Side-chain substitutions in a minibinder designed against a Hyphomicrobiales ferredoxin subunit

The target was a nitrite reductase/ring-hydroxylating ferredoxin subunit from Hyphomicrobiales, or possibly one domain of it, with the sequence: MSFEAGWYAVAIAEGLEPGTSAGTRLFDKEIVVWRDQDGASHAWEDRCPHRGMRLSFGFVRGNHIACLYHGWQYDTAGQCRYIPAHPNLEVPDTIKVVTYPSAEAGGLVWIWSEMTTEAPVPPPADFAARPVRSLYVERSAESIAAAFVSGALGDFEASGPSVFETVIDGARLRLALQPFTAERSALHIVRLGGEADPTAIAAWSEGLRRGLEAPLPVRCAAPAAHAGA

The starting design was an 85-residue minibinder: MFFDLEKLVEFVMELAEEYEDELDPFQSIVIKLDDGNKMKIKADDDRELVISVELEDEEDDEYVGFLFTYDKKTKELTVEIFDEG

Folding the sequences together gives this model.
């Protein structure tokens, strides 16, 4: 097993504006990531405890997420605070969303991959970084990590099981790997230093996605009669 | 309280057609509307786009929610409408 419980990046932090939310997936679990009006980010199970609608379909109202279905609102700790059909009700403390430990560091939003009150280890250390982009790749995280370690797609240095660094056109880049499903992953790319032509970085990143999605070399099987792309 | 559902459906259909090949699976974006309201488009998988919209009825301080599902193969759009009250 290549990927254990740990901190995983799930978004480029600057891409999550105050008062917005987005749905994502980590190890096939649906997650809503959102930023409150005070600028803090949060990560929750993407499921309203009322009727199970995905909270990522809803919208941020003030410092609450409102579920799209019935408008139930949850504060930054995931506690339900308002039920529009019963506006004068003091909402019971038992109505709450299950949350992930989260932190921001290095231009990325990180979550601890288990829904616990605290992560057992500290989040990644912070540092200055600038957003580049996210790639969505039709390959398992294990395949992507193996391709990076092999050197087939260039010189990448691992700085953790899901974090890699490289230099492209004079810019030092960090790529954080997010396992979505058994067949799909995201790579969140930030620039740690240096300057590069944005067109060169864009071209490189599209070439990287294509290289990662290319058919794997045949190991013990006949070369594919299938049209490996 | 007031919106033209027919116009909203036409707008959402146009967006779905525009984005049906632009988003990777599970990718989502937020689109800000002219009046400060927001719309989200998400590719749920290779088959569907899910578009959520929330409009505020300023007279009642209530919101009306819309969940559109666009099927990329059939090109059909369906909607569910949610009232808070």

The binder's strands lay across target Phe57 and Phe59 and reached Met53, Leu68 and Tyr69, in a region bordered by Arg54 and Arg61. A binder loop extended toward target Tyr136, Phe180 and Arg184. All structures and binding effects described here were computed, and none was measured. Each step introduced substitutions into the template, the best binder at that point, and was judged against it.

1. The first step combined p.Phe26Lys + p.Asp46Val + p.Ser52Ala + p.Glu54Val. Loop residues Phe26 and Asp46 both met target Arg184, the former also touching Arg25 and Phe180. On strand 3, Ser52 hydrogen-bonded to the target Phe57 backbone and Glu54 paired with Arg61. The predicted verdict was detrimental. The binder moved, Lys26 and Val46 only grazed the target, and Ala52 and Val54 retained only nonpolar contact. Losing the hydrogen bond and salt bridges probably contributed.

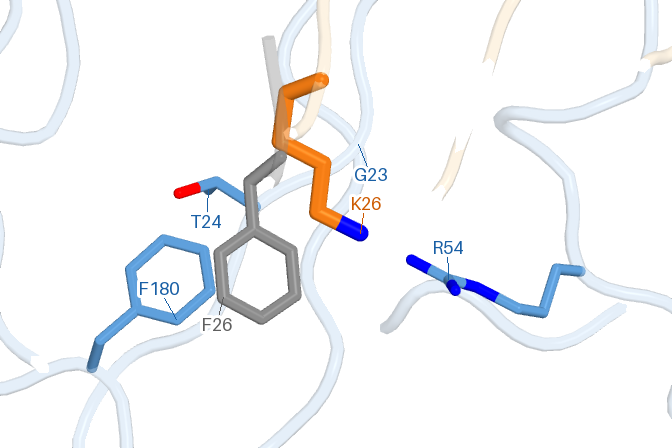
The p.Phe26Lys site near target Gly23 and Phe180, with the old binder overlaid on the new pose, the old side chain gray, the new one orange and target residues blue. The close-ups each come from a single predicted structure, whose polar contacts are dashed; only those that persist from model to model count as bonds in the text.

2. Next came p.Lys32Gln + p.Ser52Asn + p.Phe82Ser + p.Glu84Leu. Lys32 and Glu84 formed salt bridges with target Glu17 and Arg61, respectively, Ser52 bonded to the Phe57 backbone, and Phe82, on strand 5, rested against Met53, Leu68 and Tyr69. With these changes, the binder was expected to bind far less avidly. It could not be placed reliably, so its contacts were unknown. Removing charge pairs and a large hydrophobic group together may have been too costly.

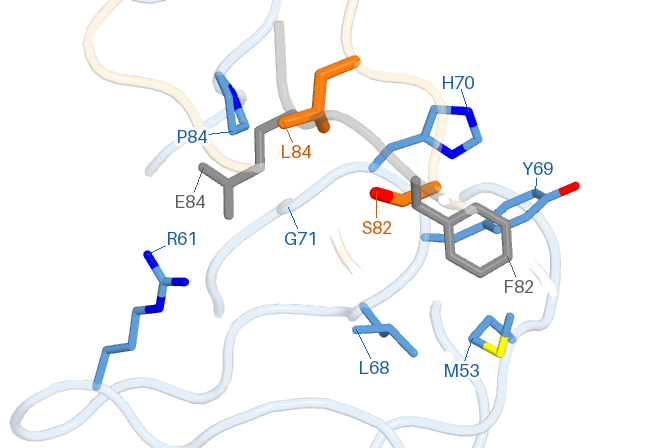
The p.Glu84Leu and p.Phe82Ser sites with target Met53, Arg61, Leu68 and Tyr69.

3. In p.Asp44Glu + p.Val50Ile, each side chain grew by one carbon. Asp44, on strand 2, paired with target Arg54, and Val50, on strand 3, touched Phe57. Applied to the template, the pair favored predicted binding and was carried forward. Glu44 reached target Arg25 as well as Arg54, despite approaching the acidic Glu30, while Ile50 stayed on Phe57. Either longer reach or fuller coverage of the ring could explain the gain.

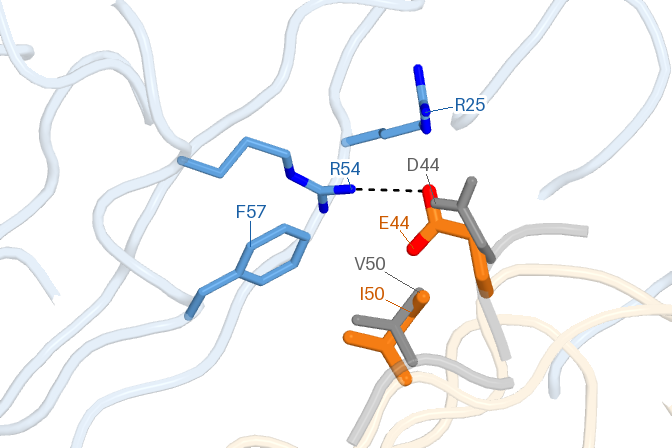
The p.Asp44Glu and p.Val50Ile sites with target Arg25, Arg54 and Phe57.

4. Two loop positions changed in p.Phe26Pro + p.Glu84Gln. Phe26 now contacted target Tyr136, Phe180 and Arg184, while Glu84 paired with Arg61 beside Gly71 and Pro84. The computed verdict was beneficial, and this variant became the template. Gln84 hydrogen-bonded to target Arg61 and the Leu68 backbone, and lay against His70 and Gly71. An amide can donate as well as accept hydrogen bonds, which plausibly suited this site. Pro26 kept the aromatic contacts and may also have helped, since the adjacent Pro25 backbone gained a bond to target Arg184.

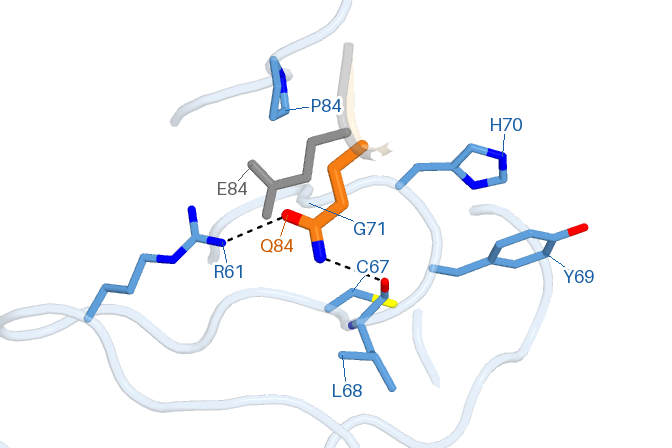
The p.Glu84Gln site with target Arg61, Leu68, His70 and Gly71.

5. The substitutions p.Leu23Glu + p.Phe66Met replaced a loop leucine without stable target contact and a strand 4 phenylalanine that brushed target Leu68. With both, the modelled binder bound far less avidly. Glu23 paired with target Arg209 and binder Asp24 with Arg133, but Pro25 lost its bond to Arg184 and Pro26 left Tyr136 and Phe180. Met66 remained marginal. The loop's rearrangement may have cost more than it returned, or methionine may have supported the binder's fold less well.

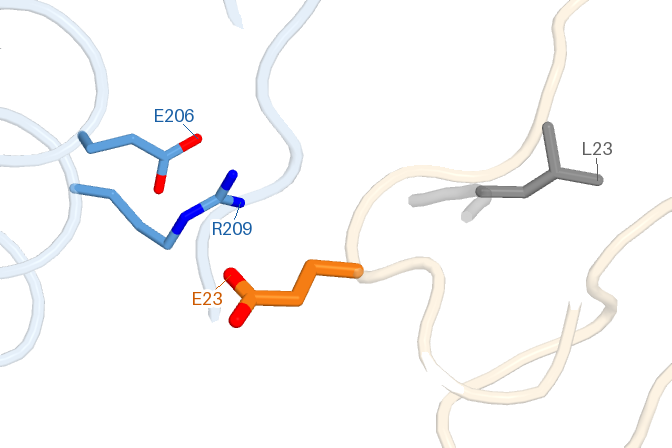
The p.Leu23Glu site near target Glu206 and Arg209, with the old binder overlaid on the new pose.

6. This step tested p.Leu67Gln + p.Gln84Asp. Leu67, on strand 4, touched target Met53, Phe57 and Leu68, and Gln84 bonded to Arg61 and the Leu68 backbone. The pair strongly disfavored binding in the prediction, and the template was kept. Gln67 retained only target Phe57, and Asp84 touched only Pro84. A polar group probably suited the hydrophobic patch poorly, while aspartate was shorter than glutamine and lacked its hydrogen-bond donor.

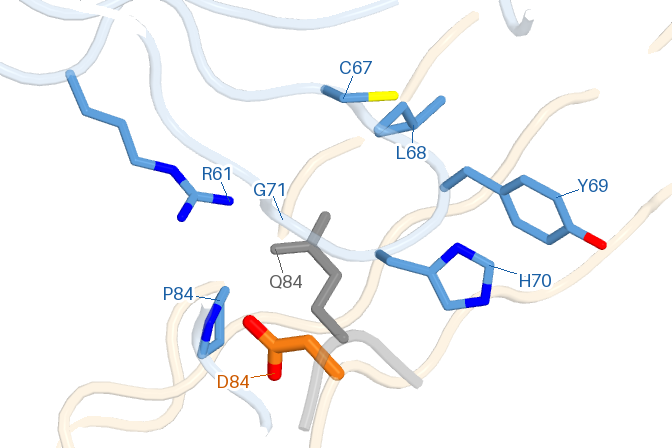
The p.Gln84Asp site with target Arg61, Leu68 and Pro84.

7. The strands received p.Lys42Ile + p.Val53Ile + p.Phe66Val + p.Phe82Ile. Lys42 sat near the positively charged target Arg54, Val53 and Phe66 were peripheral, and Phe82 covered Met53, Leu68 and Tyr69. The predicted effect was inconsequential, leaving the template unchanged. Ile42 gained target Phe57 while Leu67 lost it, Ile82 kept only Tyr69, and positions 53 and 66 stayed peripheral. Relief of charge repulsion may have offset the reduced packing.

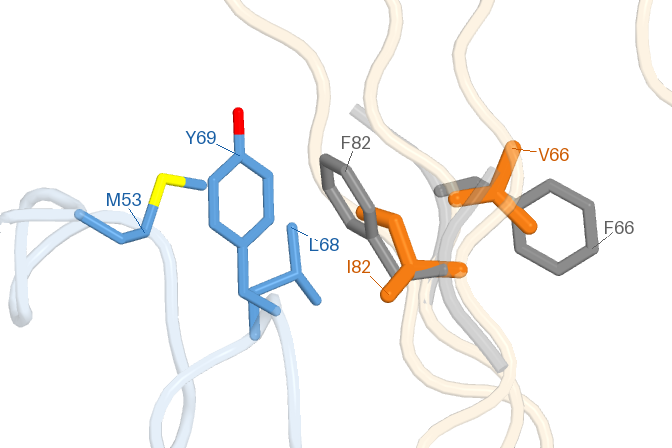
The p.Phe82Ile and p.Phe66Val sites with target Met53, Leu68 and Tyr69.

8. In p.Ser28Val + p.Phe82Met, the loop serine had only skimmed target Ser21 and Ala22, whereas Phe82 lay on Met53, Leu68 and Tyr69. The resulting binder was expected to bind less avidly. Both replacements kept the same neighbors, although binder Lys40 lost its bond to the target Ser21 backbone and gained contact with Phe57. That lost bond may have mattered, but contacts at the substituted sites did not explain the decline.

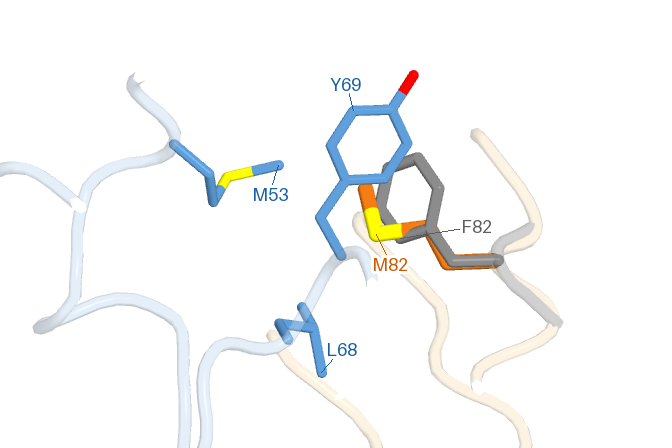
The p.Phe82Met site with target Met53, Leu68 and Tyr69.

9. The pair p.Lys38Gln + p.Ile50Leu altered strand residues resting on target Phe59 and Phe57, respectively. Applied to the template, it disfavored computed binding. Both contacts persisted and binder Lys32 paired with target Glu17, but Leu67 lost Met53 and Leu68, and Asp24 left Tyr136. Leucine's different branching may have disturbed neighboring packing, though its effect was not isolated.

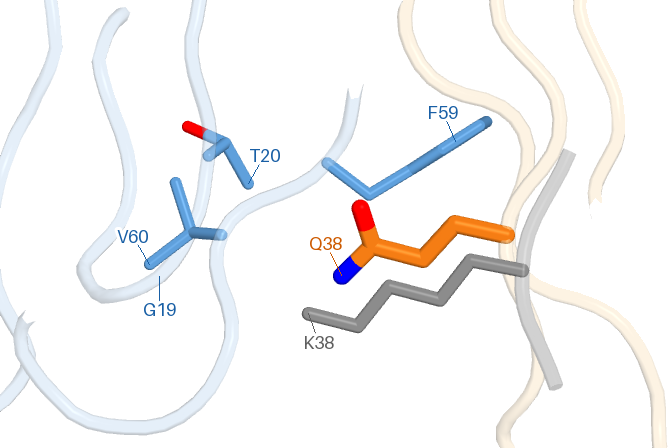
The p.Lys38Gln site with target Gly19, Thr20, Phe59 and Val60.

10. This step introduced p.Leu23Glu + p.Gln27Lys + p.Glu44Gln + p.Gly85Asn. Leu23 had no lasting contact, Gln27 touched target Tyr136, Glu44 paired with Arg54, and the terminal Gly85 grazed Pro84. The predicted verdict was beneficial, and the variant became the template. The binder settled into a different position. Glu23 paired with target Arg133 and Arg209 and bonded to the Tyr136 backbone, which Asp24 and Pro26 no longer touched. Lys27 bonded to the target Gly15 backbone, Gln44 bonded to Ser56 and the Gly23 backbone, and Asn85 remained marginal. Binder Lys40 and Lys42 gained bonds to target Val60 and Ser21, respectively. The gain probably reflected this network as a whole, since p.Leu23Glu had also featured in the decline at step 5.

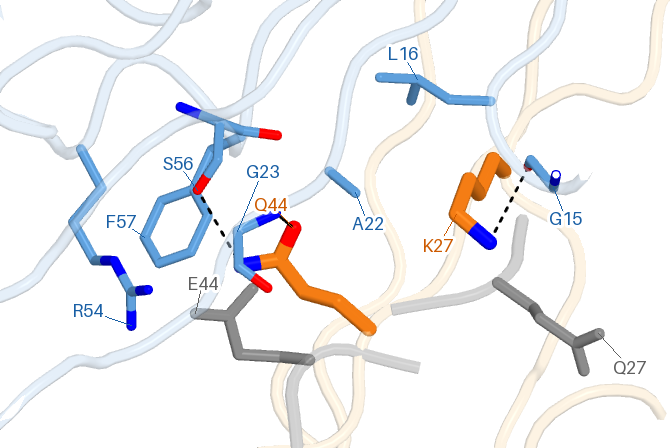
The p.Gln27Lys and p.Glu44Gln sites with target Gly15, Gly23, Ser56 and Phe57, with the old binder overlaid on the new pose.

11. In p.Glu54Leu + p.Gly65Asn, the glutamate had lain on target Phe59 and paired with Arg61, while the strand 4 glycine only approached Leu68. With this pair, the binder was predicted to bind less avidly. Leu54 kept target Phe59 and Asn65 reached Leu68, but the salt bridge vanished, as did bonds from Lys27 and Lys40 to the target backbone. As in step 1, a hydrophobic residue at position 54 seemed a poor partner for Arg61.

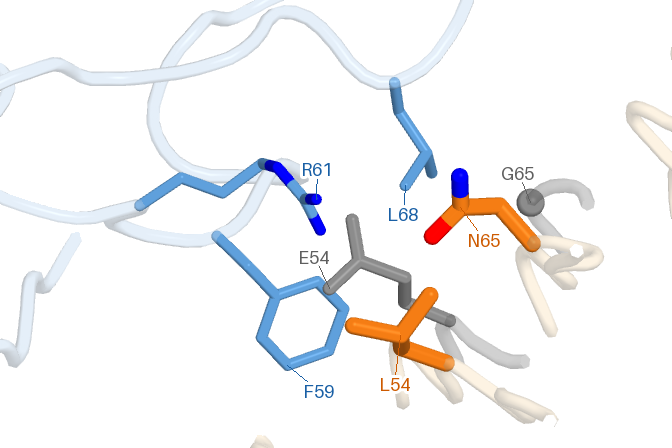
The p.Glu54Leu and p.Gly65Asn sites with target Phe59, Arg61 and Leu68.

12. The next combination was p.Lys27Gln + p.Ile41Leu + p.Lys42Ser + p.Phe66Met. Lys27 bonded to target Gly15, Lys42 bonded to the backbone of Ser21, Ser56 and Gly58, and Ile41 and Phe66 were peripheral. Together the substitutions strongly disfavored modelled binding. The binder moved, Ser42 touched only target Ala22, and Glu23 lost its salt bridges, although Gln27 stayed beside Gly15. Serine was probably too short to replace a lysine that, unlike in step 7, now tied target backbone segments together. Met66 again accompanied a large decline and could not be excluded as a cause.

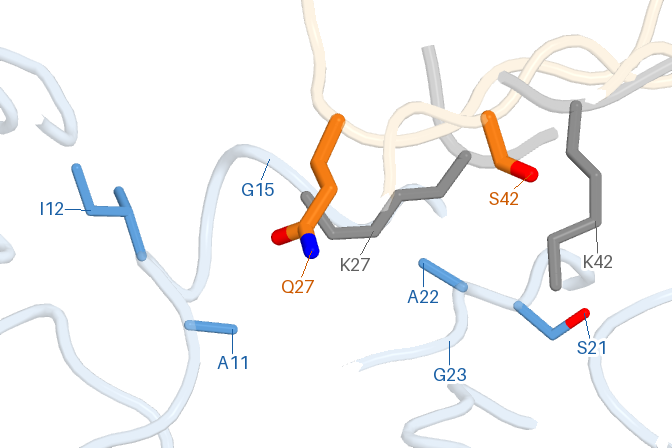
The p.Lys27Gln and p.Lys42Ser sites with target Gly15, Ser21 and Ala22, with the old binder overlaid on the new pose.

13. The loop received p.Glu23Gln + p.Ser28Asn. Glu23 engaged target Arg133, Arg209 and the Tyr136 backbone, while Ser28 skimmed Thr20. The computed verdict was inconsequential, and the template stood. Gln23 gave up the salt bridges but kept the backbone bond, and Lys27 lost its bond to target Gly15. Asn28 bonded to target Glu17, and binder Asp45 paired with Arg184. The charge at position 23 thus appeared dispensable, at least when other contacts compensated.

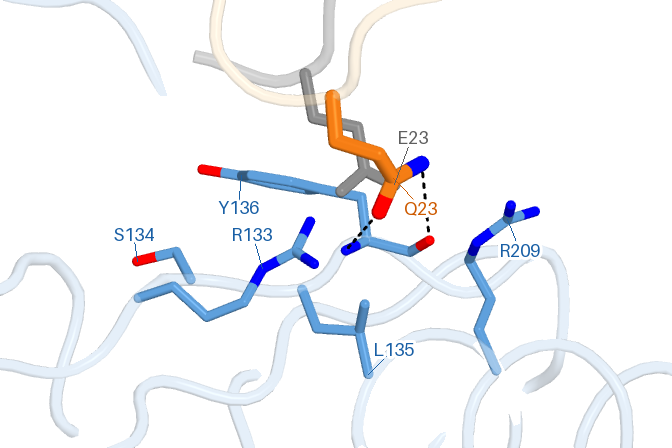
The p.Glu23Gln site with target Arg133, Tyr136 and Arg209.

14. This step combined p.Ser28Asn + p.Lys40Met + p.Asp46Tyr + p.Gln84Asn. Ser28 was marginal, Lys40 bonded to the target Val60 backbone, Asp46 paired with Arg25 and Arg54, and Gln84 bonded to Arg61 and Leu68. The variant was expected to bind far less avidly. Met40 kept only target Phe59, Tyr46 exchanged salt bridges for packing and a hydrogen bond to Arg25, and Asn84 touched only His70. Since Asn28 had been tolerated in step 13, these polar losses were the likelier cause. Asparagine, like aspartate, appeared too short at position 84.

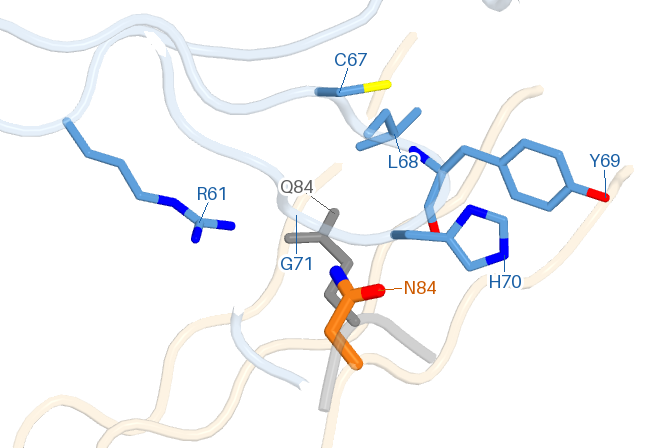
The p.Gln84Asn site with target Arg61, Leu68 and His70.

15. Larger side chains entered with p.Gln44Arg + p.Leu67Tyr. Gln44 bonded to target Gly23 and Ser56, and Leu67 sat against Phe57 and Leu68. Applied to the template, the pair strongly disfavored predicted binding. No dependable arrangement of the complex emerged. Arginine may have been repelled by target Arg25 and Arg54, or tyrosine may have crowded the hydrophobic patch.

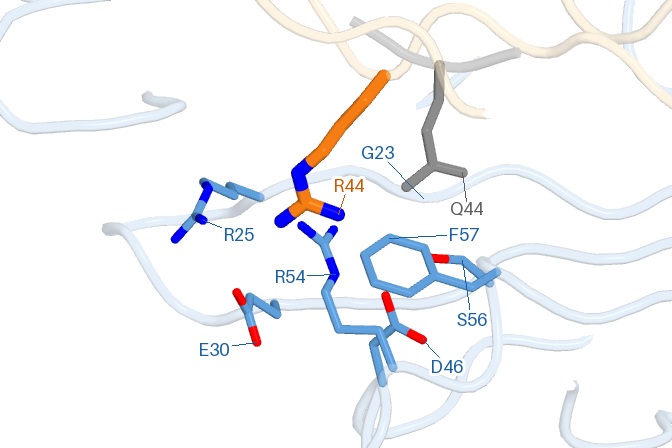
The p.Gln44Arg site with target Arg25, Arg54, Ser56 and Phe57, with the variant overlaid on the earlier design's pose.

16. In p.Lys27Arg + p.Gln44Leu, the lysine had engaged target Gly15, Leu16 and Ala22, and the glutamine Gly23, Ser56 and Phe57. The predicted verdict was strongly detrimental. Arg27 bonded to the target Gly23 backbone instead, and Leu44 kept only Phe57. Binder Lys42 lost its bond to the Ser21 backbone, and Asp24 replaced Glu23 as the partner of target Arg133. Leucine's inability to form side-chain hydrogen bonds, together with the redirected residue 27, probably loosened the network.

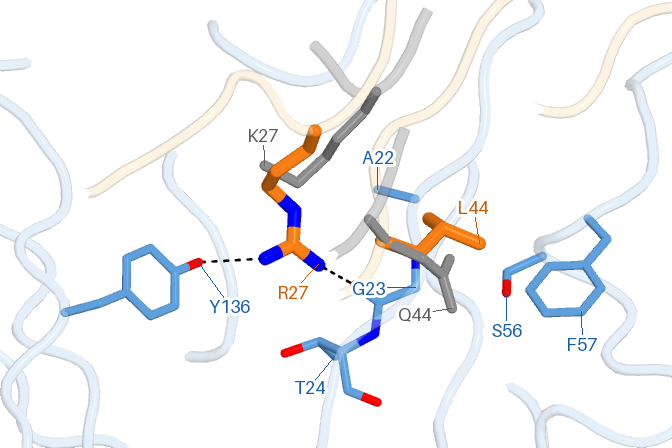
The p.Lys27Arg and p.Gln44Leu sites with target Gly23, Ser56 and Phe57, with the old binder overlaid on the new pose.

The best design overall was that of step 10, which carried p.Leu23Glu + p.Phe26Pro + p.Gln27Lys + p.Asp44Gln + p.Val50Ile + p.Glu84Gln + p.Gly85Asn. It was predicted to bind far better than the starting design, and its interface was modelled with confidence. Its sequence was: MFFDLEKLVEFVMELAEEYEDEEDPPKSIVIKLDDGNKMKIKAQDDRELIISVELEDEEDDEYVGFLFTYDKKTKELTVEIFDQN

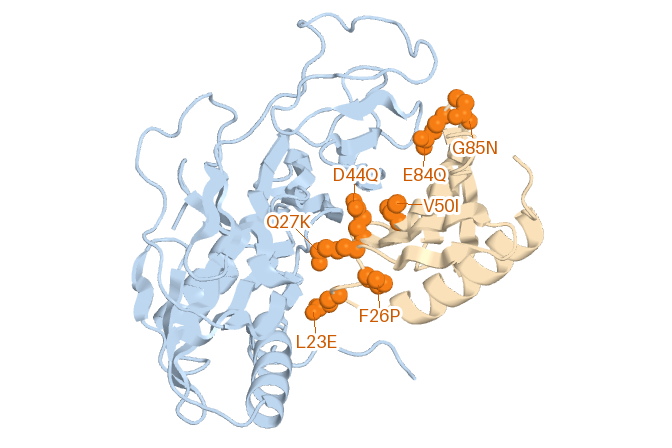
The final complex, with the target pale blue, the binder pale orange and side chains that differ from the start shown as orange spheres.

Because substitutions were always combined, preferences at single positions remained inferences. The predictions favored hydrophobic coverage of target Phe57, Met53, Leu68 and Tyr69 by binder Ile50, Leu67 and Phe82, with isoleucine tolerated at position 82 in one combination. Around this center they favored side chains able to bond to exposed target backbone: lysine at positions 27, 40 and 42, serine at 52, glutamine at 44 and 84, and glutamate or glutamine at 23. Acidic residues at binder positions 46 and 54 suited the target's arginines, the former facing Arg25 and Arg54 and the latter Arg61. On the same evidence, the changes to avoid were shortening residue 84 or, in the final pose, residue 42; placing polar groups at 67 or 82, arginine or leucine at 44, or methionine at 66; and exchanging the acids at 46 and 54 for hydrophobic side chains.